Fitting a nanobody to a Prevotella dehydratase

How does a binder grip a surface that mixes greasy side chains with bare backbone? Hydrophobic groups reward close packing, but a buried peptide group loses its water and needs a new hydrogen-bond partner. This site, on the 3-hydroxyacyl-[acyl-carrier-protein] dehydratase of an unclassified Prevotella, poses both problems across its helices, strands and loops.

The target sequence, possibly one domain of the protein, is: MKLINDFFEIVSKESGEGTLKCKVRLHPEHFIYQAHFPGNPVTPGVCLVQMAAEILGQEYQQSLMLSLLKNIKFKKIVHPEDEPTFVFTKVVKAEGMLSANVSIEDEESQYVKMSLQYMCDHSNV

The starting nanobody is: EVQLVESGGGLVQAGGSLRLSCAASGFTFGYVEMYWYRQAPGKEREWVAAILNDDDRFYADSVKGRFTISRDNSKNTVYLQMNSLKPEDTAVYYCNVAALGRSLRIYIYWGQGTQVTVSS

Predicted starting complex, target first:
Amino acid sequence: MKLINDFFEIVSKESGEGTLKCKVRLHPEHFIYQAHFPGNPVTPGVCLVQMAAEILGQEYQQSLMLSLLKNIKFKKIVHPEDEPTFVFTKVVKAEGMLSANVSIEDEESQYVKMSLQYMCDHSNV
Amino acid sequence: EVQLVESGGGLVQAGGSLRLSCAASGFTFGYVEMYWYRQAPGKEREWVAAILNDDDRFYADSVKGRFTISRDNSKNTVYLQMNSLKPEDTAVYYCNVAALGRSLRIYIYWGQGTQVTVSS
Repeated sequence: MKLINDFFEIVSKESGEGTLKCKVRLHPEHFIYQAHFPGNPVTPGVCLVQMAAEILGQEYQQSLMLSLLKNIKFKKIVHPEDEPTFVFTKVVKAEGMLSANVSIEDEESQYVKMSLQYMCDHSNV
Repeated sequence: EVQLVESGGGLVQAGGSLRLSCAASGFTFGYVEMYWYRQAPGKEREWVAAILNDDDRFYADSVKGRFTISRDNSKNTVYLQMNSLKPEDTAVYYCNVAALGRSLRIYIYWGQGTQVTVSS
């Protein structure tokens, strides 16, 4: 299931010196919120992890397969009305692997911090 | 085949306690998040509690301080300890699992629910 432009959209993107910042807007009408979490909607952590992969994969034009998720820490629930920024740092691409540190945050809160490593799929995008 | 089975529901007087269990089977342990939801008669299903992959725990405001979520990964089981129960807690309680596969595929599963009834 692909989330970009369905579950969420990118509203702004900034890059420079090994950092990518990507502000997103979530779609509260999406099936994940409406069918699974209608009364008090929360963004599942699995969706946040996949959003990070899709944003990073789009930036590097690669299909990514999760190899390792470490040092994940959830600090605050993301609700569909929040507009957090995904901040990617220490992005390293080597020998068919892509890794990054990711912070999901806004001006007031930190939501999640994690370190992700992906295997790059040989399939064209 | 993934199956979620809730248990521990029942009838209890206000101020009492219940412990719900949700046993999960048929999936590989890796990245897993576990949630409790509830649905009272005539209302939408609402989120109650979450225990995320890192064991961070979150609660809806209506249950904070009264409910505790926990899990036993060796048994693939999530628990909801419900204390100081109120008639407003009367609902069917549902276990929900969200998991992430190796290809970044998202899997979401629901249990059948267990009835909790709190009498005044």

Numbering runs sequentially along each chain, not by an antibody scheme. All structures here are computed, and every effect on binding comes from calculation rather than experiment. Each variant is built on and compared with the current lead, the best design so far, and substitutions are always in the binder.

What does E33->H + F58->S do? In CDR1, E33 hydrogen bonds to the backbone of target G45 and V46, while in CDR2, F58 lies along target F74, K75, K76 and I77. The variant is predicted to bind far worse, with no reliable pose. Losing a carboxylate and a broad ring together may remove important anchors, though their shares cannot be separated.

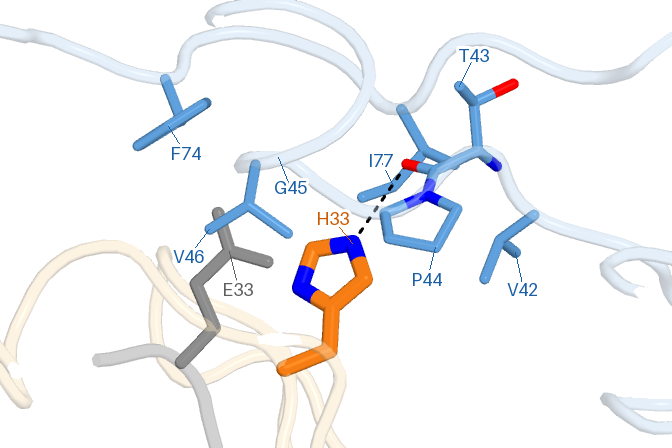
E33->H near target G45 and V46, with the old side chain gray, the new one orange and target residues blue. These views use one predicted model apiece and draw its polar contacts as dashes; the text counts only contacts that most of the models share.

How about Y35->E + L104->W? Y35 in CDR1 only grazes target V42, P44 and G45, and L104 in CDR3 rests on target L66 and Y118. Predicted binding is greatly reduced, and the model settles on no clear placement. A charge in nonpolar surroundings could be responsible, as could a crowded tryptophan.

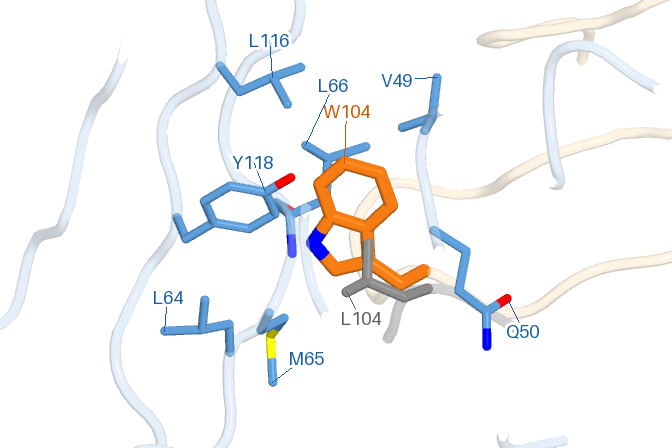
L104->W near target L66 and Y118, with the variant laid onto the earlier design's pose.

Now take F58->W + I106->D. F58 covers the target's 74–77 loop, and I106 in CDR3 packs against the helix residues V46, C47 and Q50. Does the exchange pay? It ranks far worse. W58 keeps the same partners, but D106 finds no lasting one, and binder D56 loses its salt bridge to target K73. The likelier culprit is aspartate, a poor replacement for a hydrocarbon against this helix.

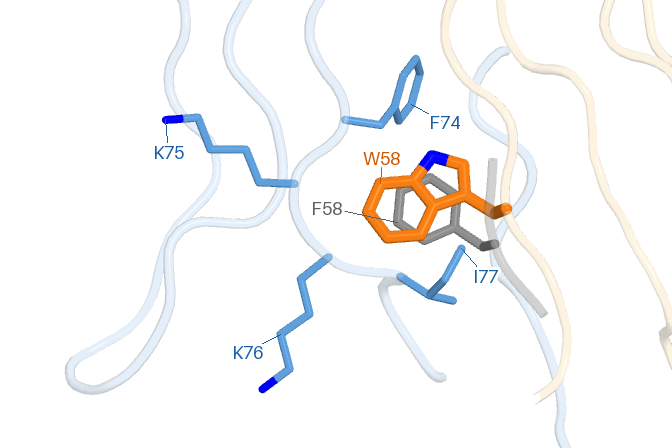
F58->W beside target F74, K75, K76 and I77.

What if two side chains shrink, as in Y31->T + L104->V? Y31 in CDR1 sits among target V46, V49, L69 and I72, and L104 meets L66 and Y118. The pair is predicted to impair binding severely. V104 packs on target Q50, A53, M65 and L66 and hydrogen bonds to Q50 through its backbone, yet T31 scarcely reaches V46 and L69. Those gains probably cannot repay the loss of a ring from a hydrophobic patch.

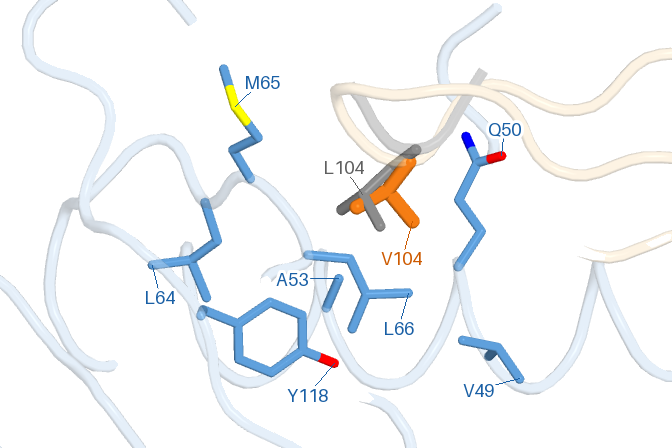
L104->V among target Q50, A53, M65 and L66.

Can hydrophobic groups stand in for charges, through E33->M + D56->I + R102->L? E33 bonds to the target backbone at G45 and V46. D56 in CDR2 pairs with K73 and bonds to the backbone of F74, and R102 in CDR3 brushes M65 and L66. This variant is predicted to bind far worse and has no trustworthy pose. Neither methionine nor isoleucine can reproduce a carboxylate's bonds, which plausibly leaves polar target groups unsatisfied.

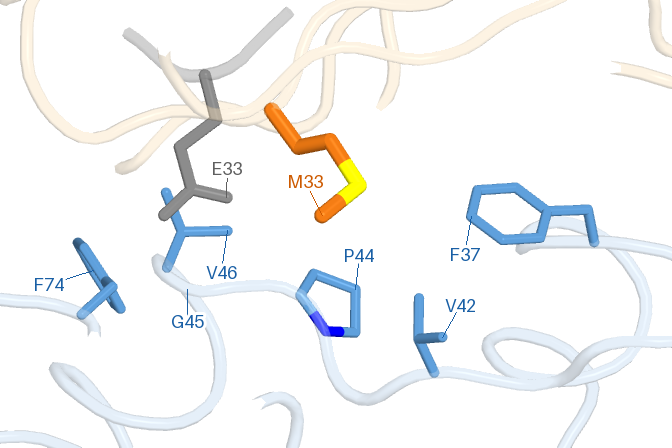
E33->M near target P44, G45 and V46.

And D54->L + D56->T + L100->R? Both CDR2 aspartates bond to the backbone of target F74, D56 also pairs with K73, and L100 in CDR3 packs on V46 and V49. The result ranks far worse. L54 and T56 make only glancing contact, while R100 touches target V46 and L66 but leaves V49. The loss of CDR2's polar links and the charge on a greasy patch may both contribute.

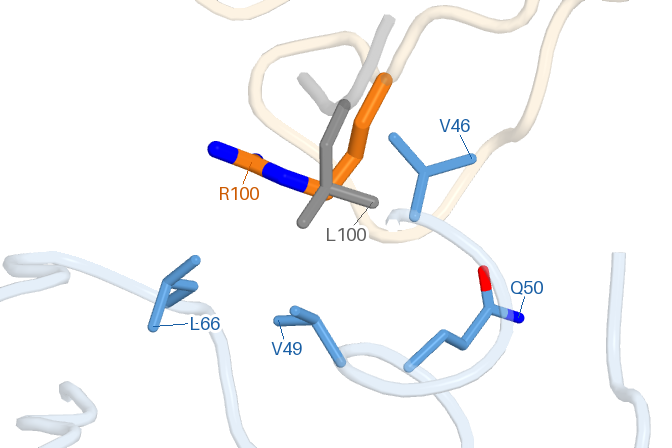
L100->R near target V46, V49 and L66.

What happens when CDR3 sheds side chains in S103->G + L104->G? S103 hardly touches target M65, whereas L104 packs on L66 and Y118. Predicted binding is improved, and this becomes the current lead. The glycines merely skim the target around Q50, and framework residue E46 gains contact with target G39. The contacts explain little, but glycine permits unusual backbone angles and may let the loop sit with less strain.

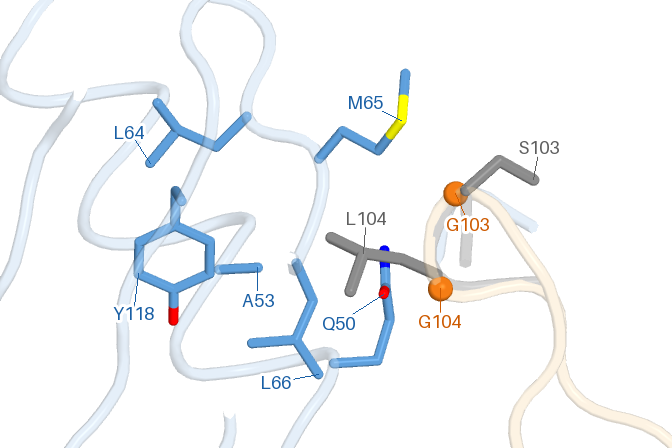
S103->G + L104->G near target Q50, M65 and L66.

In this lead, Y35 hydrogen bonds to the backbone of target G45, and G103 lies lightly against Q50 and M65. What follows from Y35->V + G103->M? Predicted binding is sharply reduced, with no dependable pose. Valine may leave a gap where the ring was, or methionine may cost the loop its freedom.

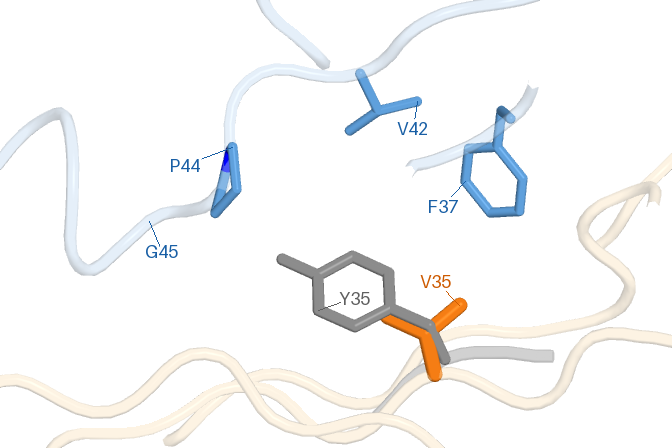
Y35->V near target F37, P44 and G45.

Are aspartates suitable in E33->D + F58->D? E33 both bonds to and packs on target G45 and V46, and F58 spans F74 to I77. The variant ranks far worse. D33 keeps the hydrogen bonds but no longer packs on V46. D58 bonds to the backbone of I77 and packs on that residue alone. Hydrogen bonds apparently do not compensate for the lost packing.

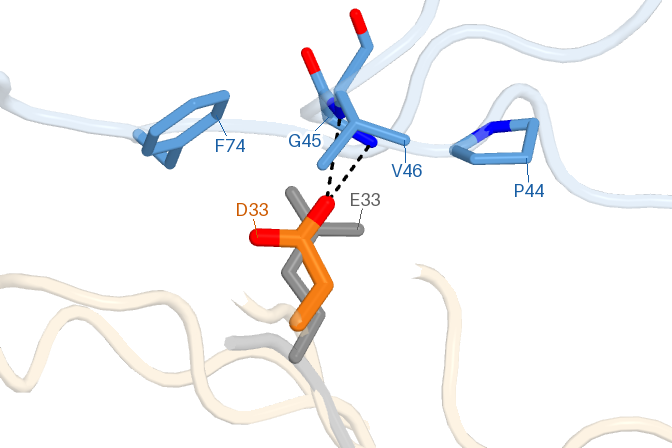
E33->D beside target G45 and V46.

Consider Y31->F + Y35->R + L52->S. Y31 touches target V46, L69 and I72, Y35 bonds to the G45 backbone, and L52 in CDR2 leans on F74. How does the trio fare? It is predicted to bind far worse, and its placement is uncertain. Removing the hydroxyl at 31 is chemically mild, so suspicion falls more on the charge at 35 or the lost hydrocarbon at 52.

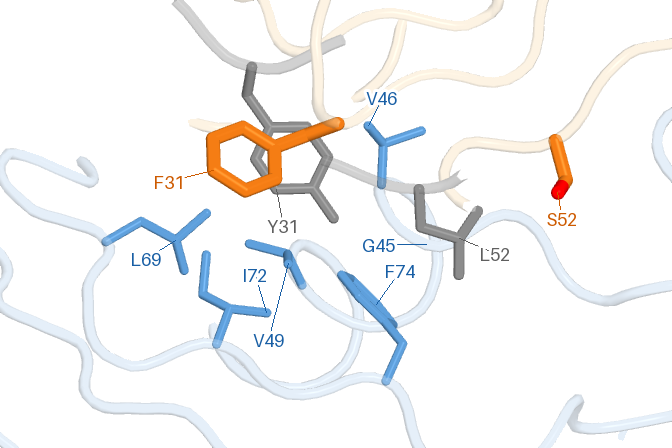
Y31->F + L52->S near target V46, L69, I72 and F74.

What about G30->F + L52->P? G30 in CDR1 has no regular partner, and L52 packs on target F74. The pair is predicted to improve binding and is carried forward. F30 lies along the target strand at L66, S67, L68 and L69, and P52 keeps the F74 contact. Binder I106 also reaches target L3, while D54 lets go of F74. The newly covered strand is the likeliest gain, although proline may help by stiffening CDR2.

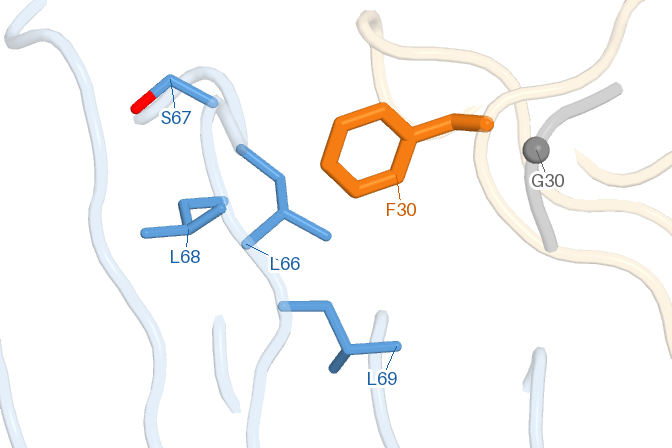
G30->F along target L66, S67, L68 and L69.

Could larger side chains serve in E33->W + D56->L? The old carboxylates hold the target backbone at G45, V46 and F74, and D56 pairs with K73. Predicted binding is greatly reduced, and no convincing pose emerges. As with methionine and isoleucine here, nonpolar surface seems no substitute for these hydrogen-bond acceptors.

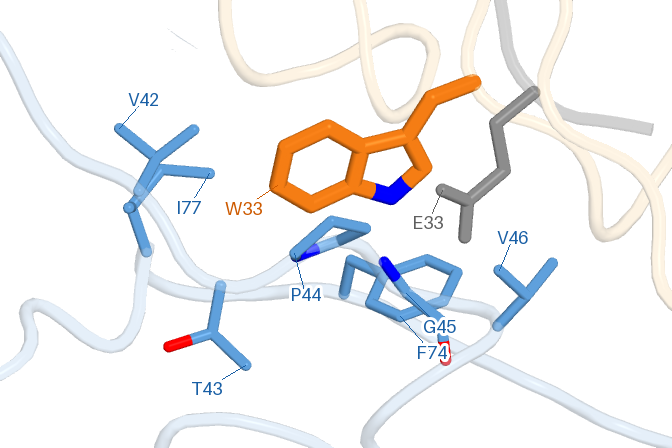
E33->W near target G45, V46 and F74.

Do residues with little target contact matter, as in M34->Y + D54->E + N96->T? M34 in CDR1 and D54 now have no steady partner, and N96 in CDR3 just brushes target F37. The variant ranks better and becomes the current lead. None of the new residues makes a lasting contact, so the interface offers no direct explanation. An effect on the binder's own shape is possible.

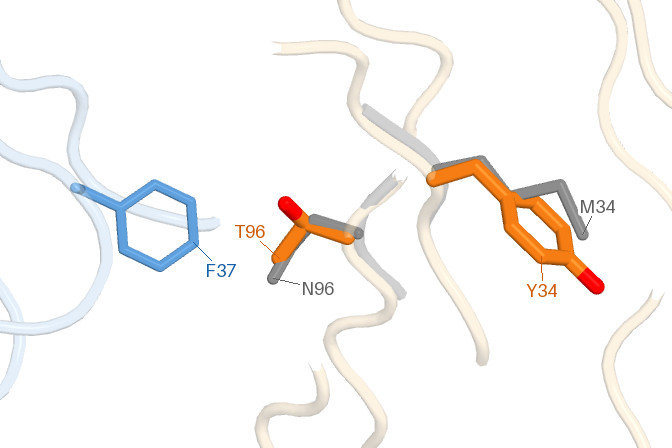
M34->Y + N96->T with target F37.

What does added bulk do in F58->W + A98->Q? F58 lines target residues 74–77, and A98 in CDR3 sits against V46. This is predicted to bind worse. W58 touches target V42, F74 and I77 but leaves K75 and K76, while Q98 only grazes F37, P44 and V46. Contacts shift elsewhere too, suggesting that the larger groups disturb a close fit.

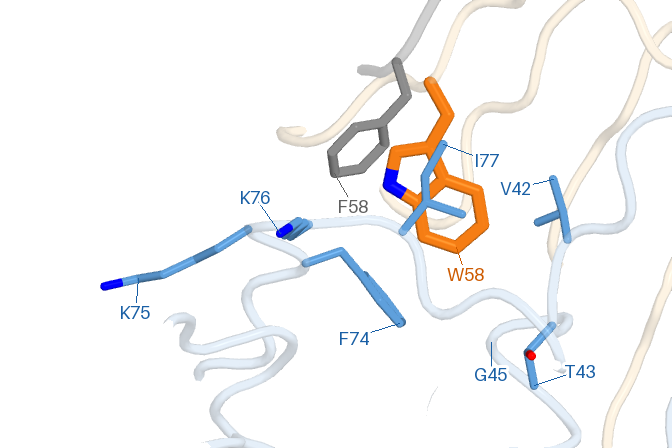
F58->W among target V42, F74 and I77.

Next comes D56->Y + I108->S. D56 has its salt bridge to target K73 and its bond to the F74 backbone, and I108 in CDR3 packs on I32, H36 and F37. Which way does it go? Predicted binding is reduced. Y56 still packs on K73 and F74 but forms neither polar link, and S108 barely reaches H36. Binder N53 also loses its bond to the target's I72 backbone. Any of these losses could contribute.

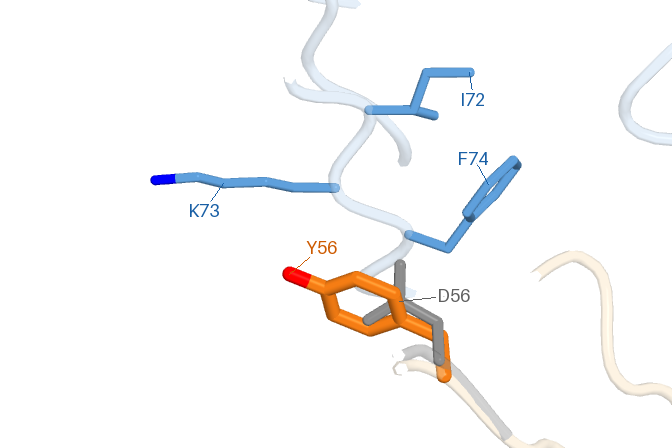
D56->Y beside target K73 and F74.

Does a hydroxyl count in Y35->F + A99->T? Y35 now packs on target F37 and P44, and A99 in CDR3 is only lightly in touch with V46. Predicted binding is essentially unchanged, so the current lead stays. F35 and T99 keep the same partners, and binder R102 gains bonds to the target's L66 backbone without evident benefit. Set beside the earlier glutamate, valine and arginine, this suggests that the ring is what matters at 35.

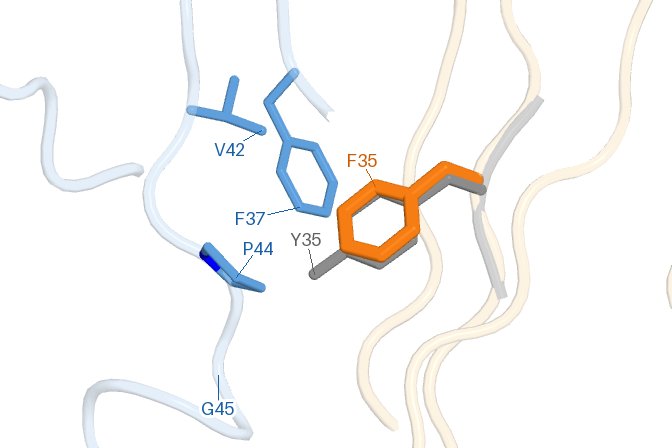
Y35->F beside target F37 and P44.

How does Y31->W + G104->S + I108->T compare? Y31 rests on target V46 and L69, G104 skims M1 and Q50, and I108 meets I32, H36 and F37. It ranks worse. W31 extends to target I72 and F74, and S104 makes only faint contacts. T108 has no stable partner, and binder A98 loses V46. As with serine, a small polar residue at 108 gives up packing, which may outweigh the larger ring's reach.

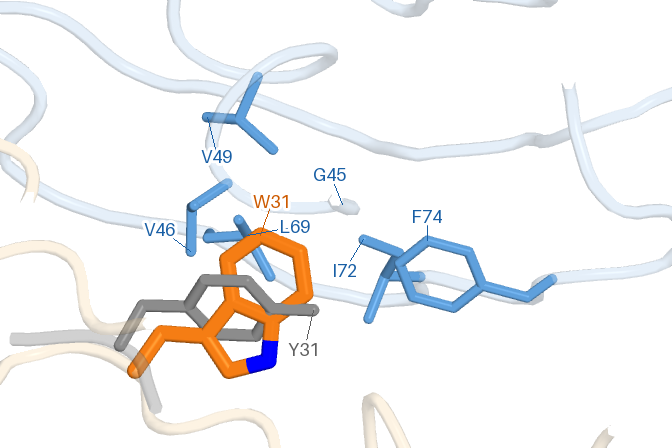
Y31->W among target V46, L69, I72 and F74.

What do the aromatics of E33->F + F58->W offer? E33 bonds to the target backbone at G45 and V46, and F58 packs from F74 to I77. They are predicted to impair binding greatly. F33 packs on G45, V46 and F74 without the hydrogen bonds. W58 bonds to the F74 backbone but leaves K76 and I77. Covering the backbone at G45 and V46 without satisfying it is probably costly.

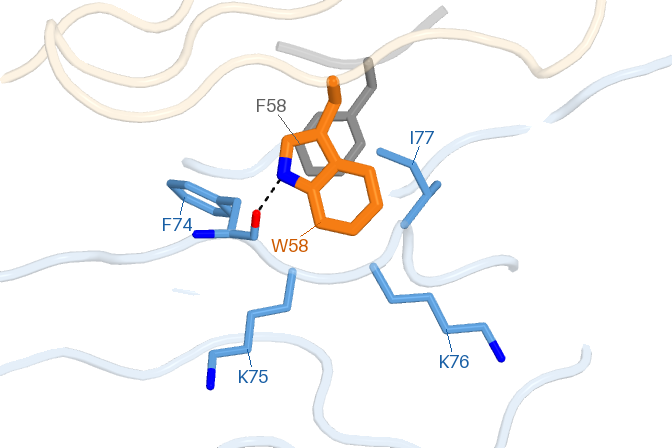
F58->W near target F74, K75, K76 and I77.

The best design overall therefore carries G30->F + M34->Y + L52->P + D54->E + N96->T + S103->G + L104->G. It ranks far better than the start and has a confidently predicted interface.

Its sequence is: EVQLVESGGGLVQAGGSLRLSCAASGFTFFYVEYYWYRQAPGKEREWVAAIPNEDDRFYADSVKGRFTISRDNSKNTVYLQMNSLKPEDTAVYYCTVAALGRGGRIYIYWGQGTQVTVSS

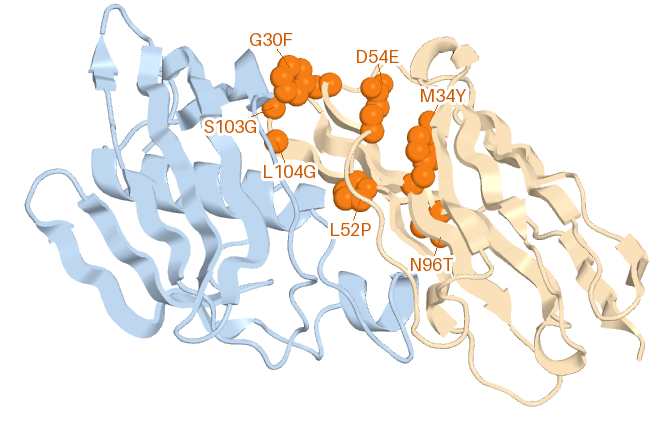
The final complex, with the target pale blue, the binder pale orange and side chains that differ from the start as orange spheres.

So what does this target want? Every variant combines substitutions, so single-position preferences remain inferences. The predictions favor polar anchors set among hydrophobic packing: binder E33 against the target's G45 and V46 backbone, and D56 against K73 and the F74 backbone. They favor aromatic rings at binder 30 for the strand around L66–L68, at 31 for V46 and L69, and at 35 for F37 and P44, with phenylalanine at 58 for the 74–77 loop.

In CDR3, the favored pattern is a small A98 and aliphatic L100 and I106 against the target's V46 helix, I108 against I32, H36 and F37, and glycines at 103 and 104. Framework Y37, W47 and W110 add contacts with target F37, V42 and H36, respectively. The predictions argue against replacing either anchoring carboxylate, enlarging F58, or putting charged or small polar groups on the hydrophobic patches, even where a substitution brings new contacts.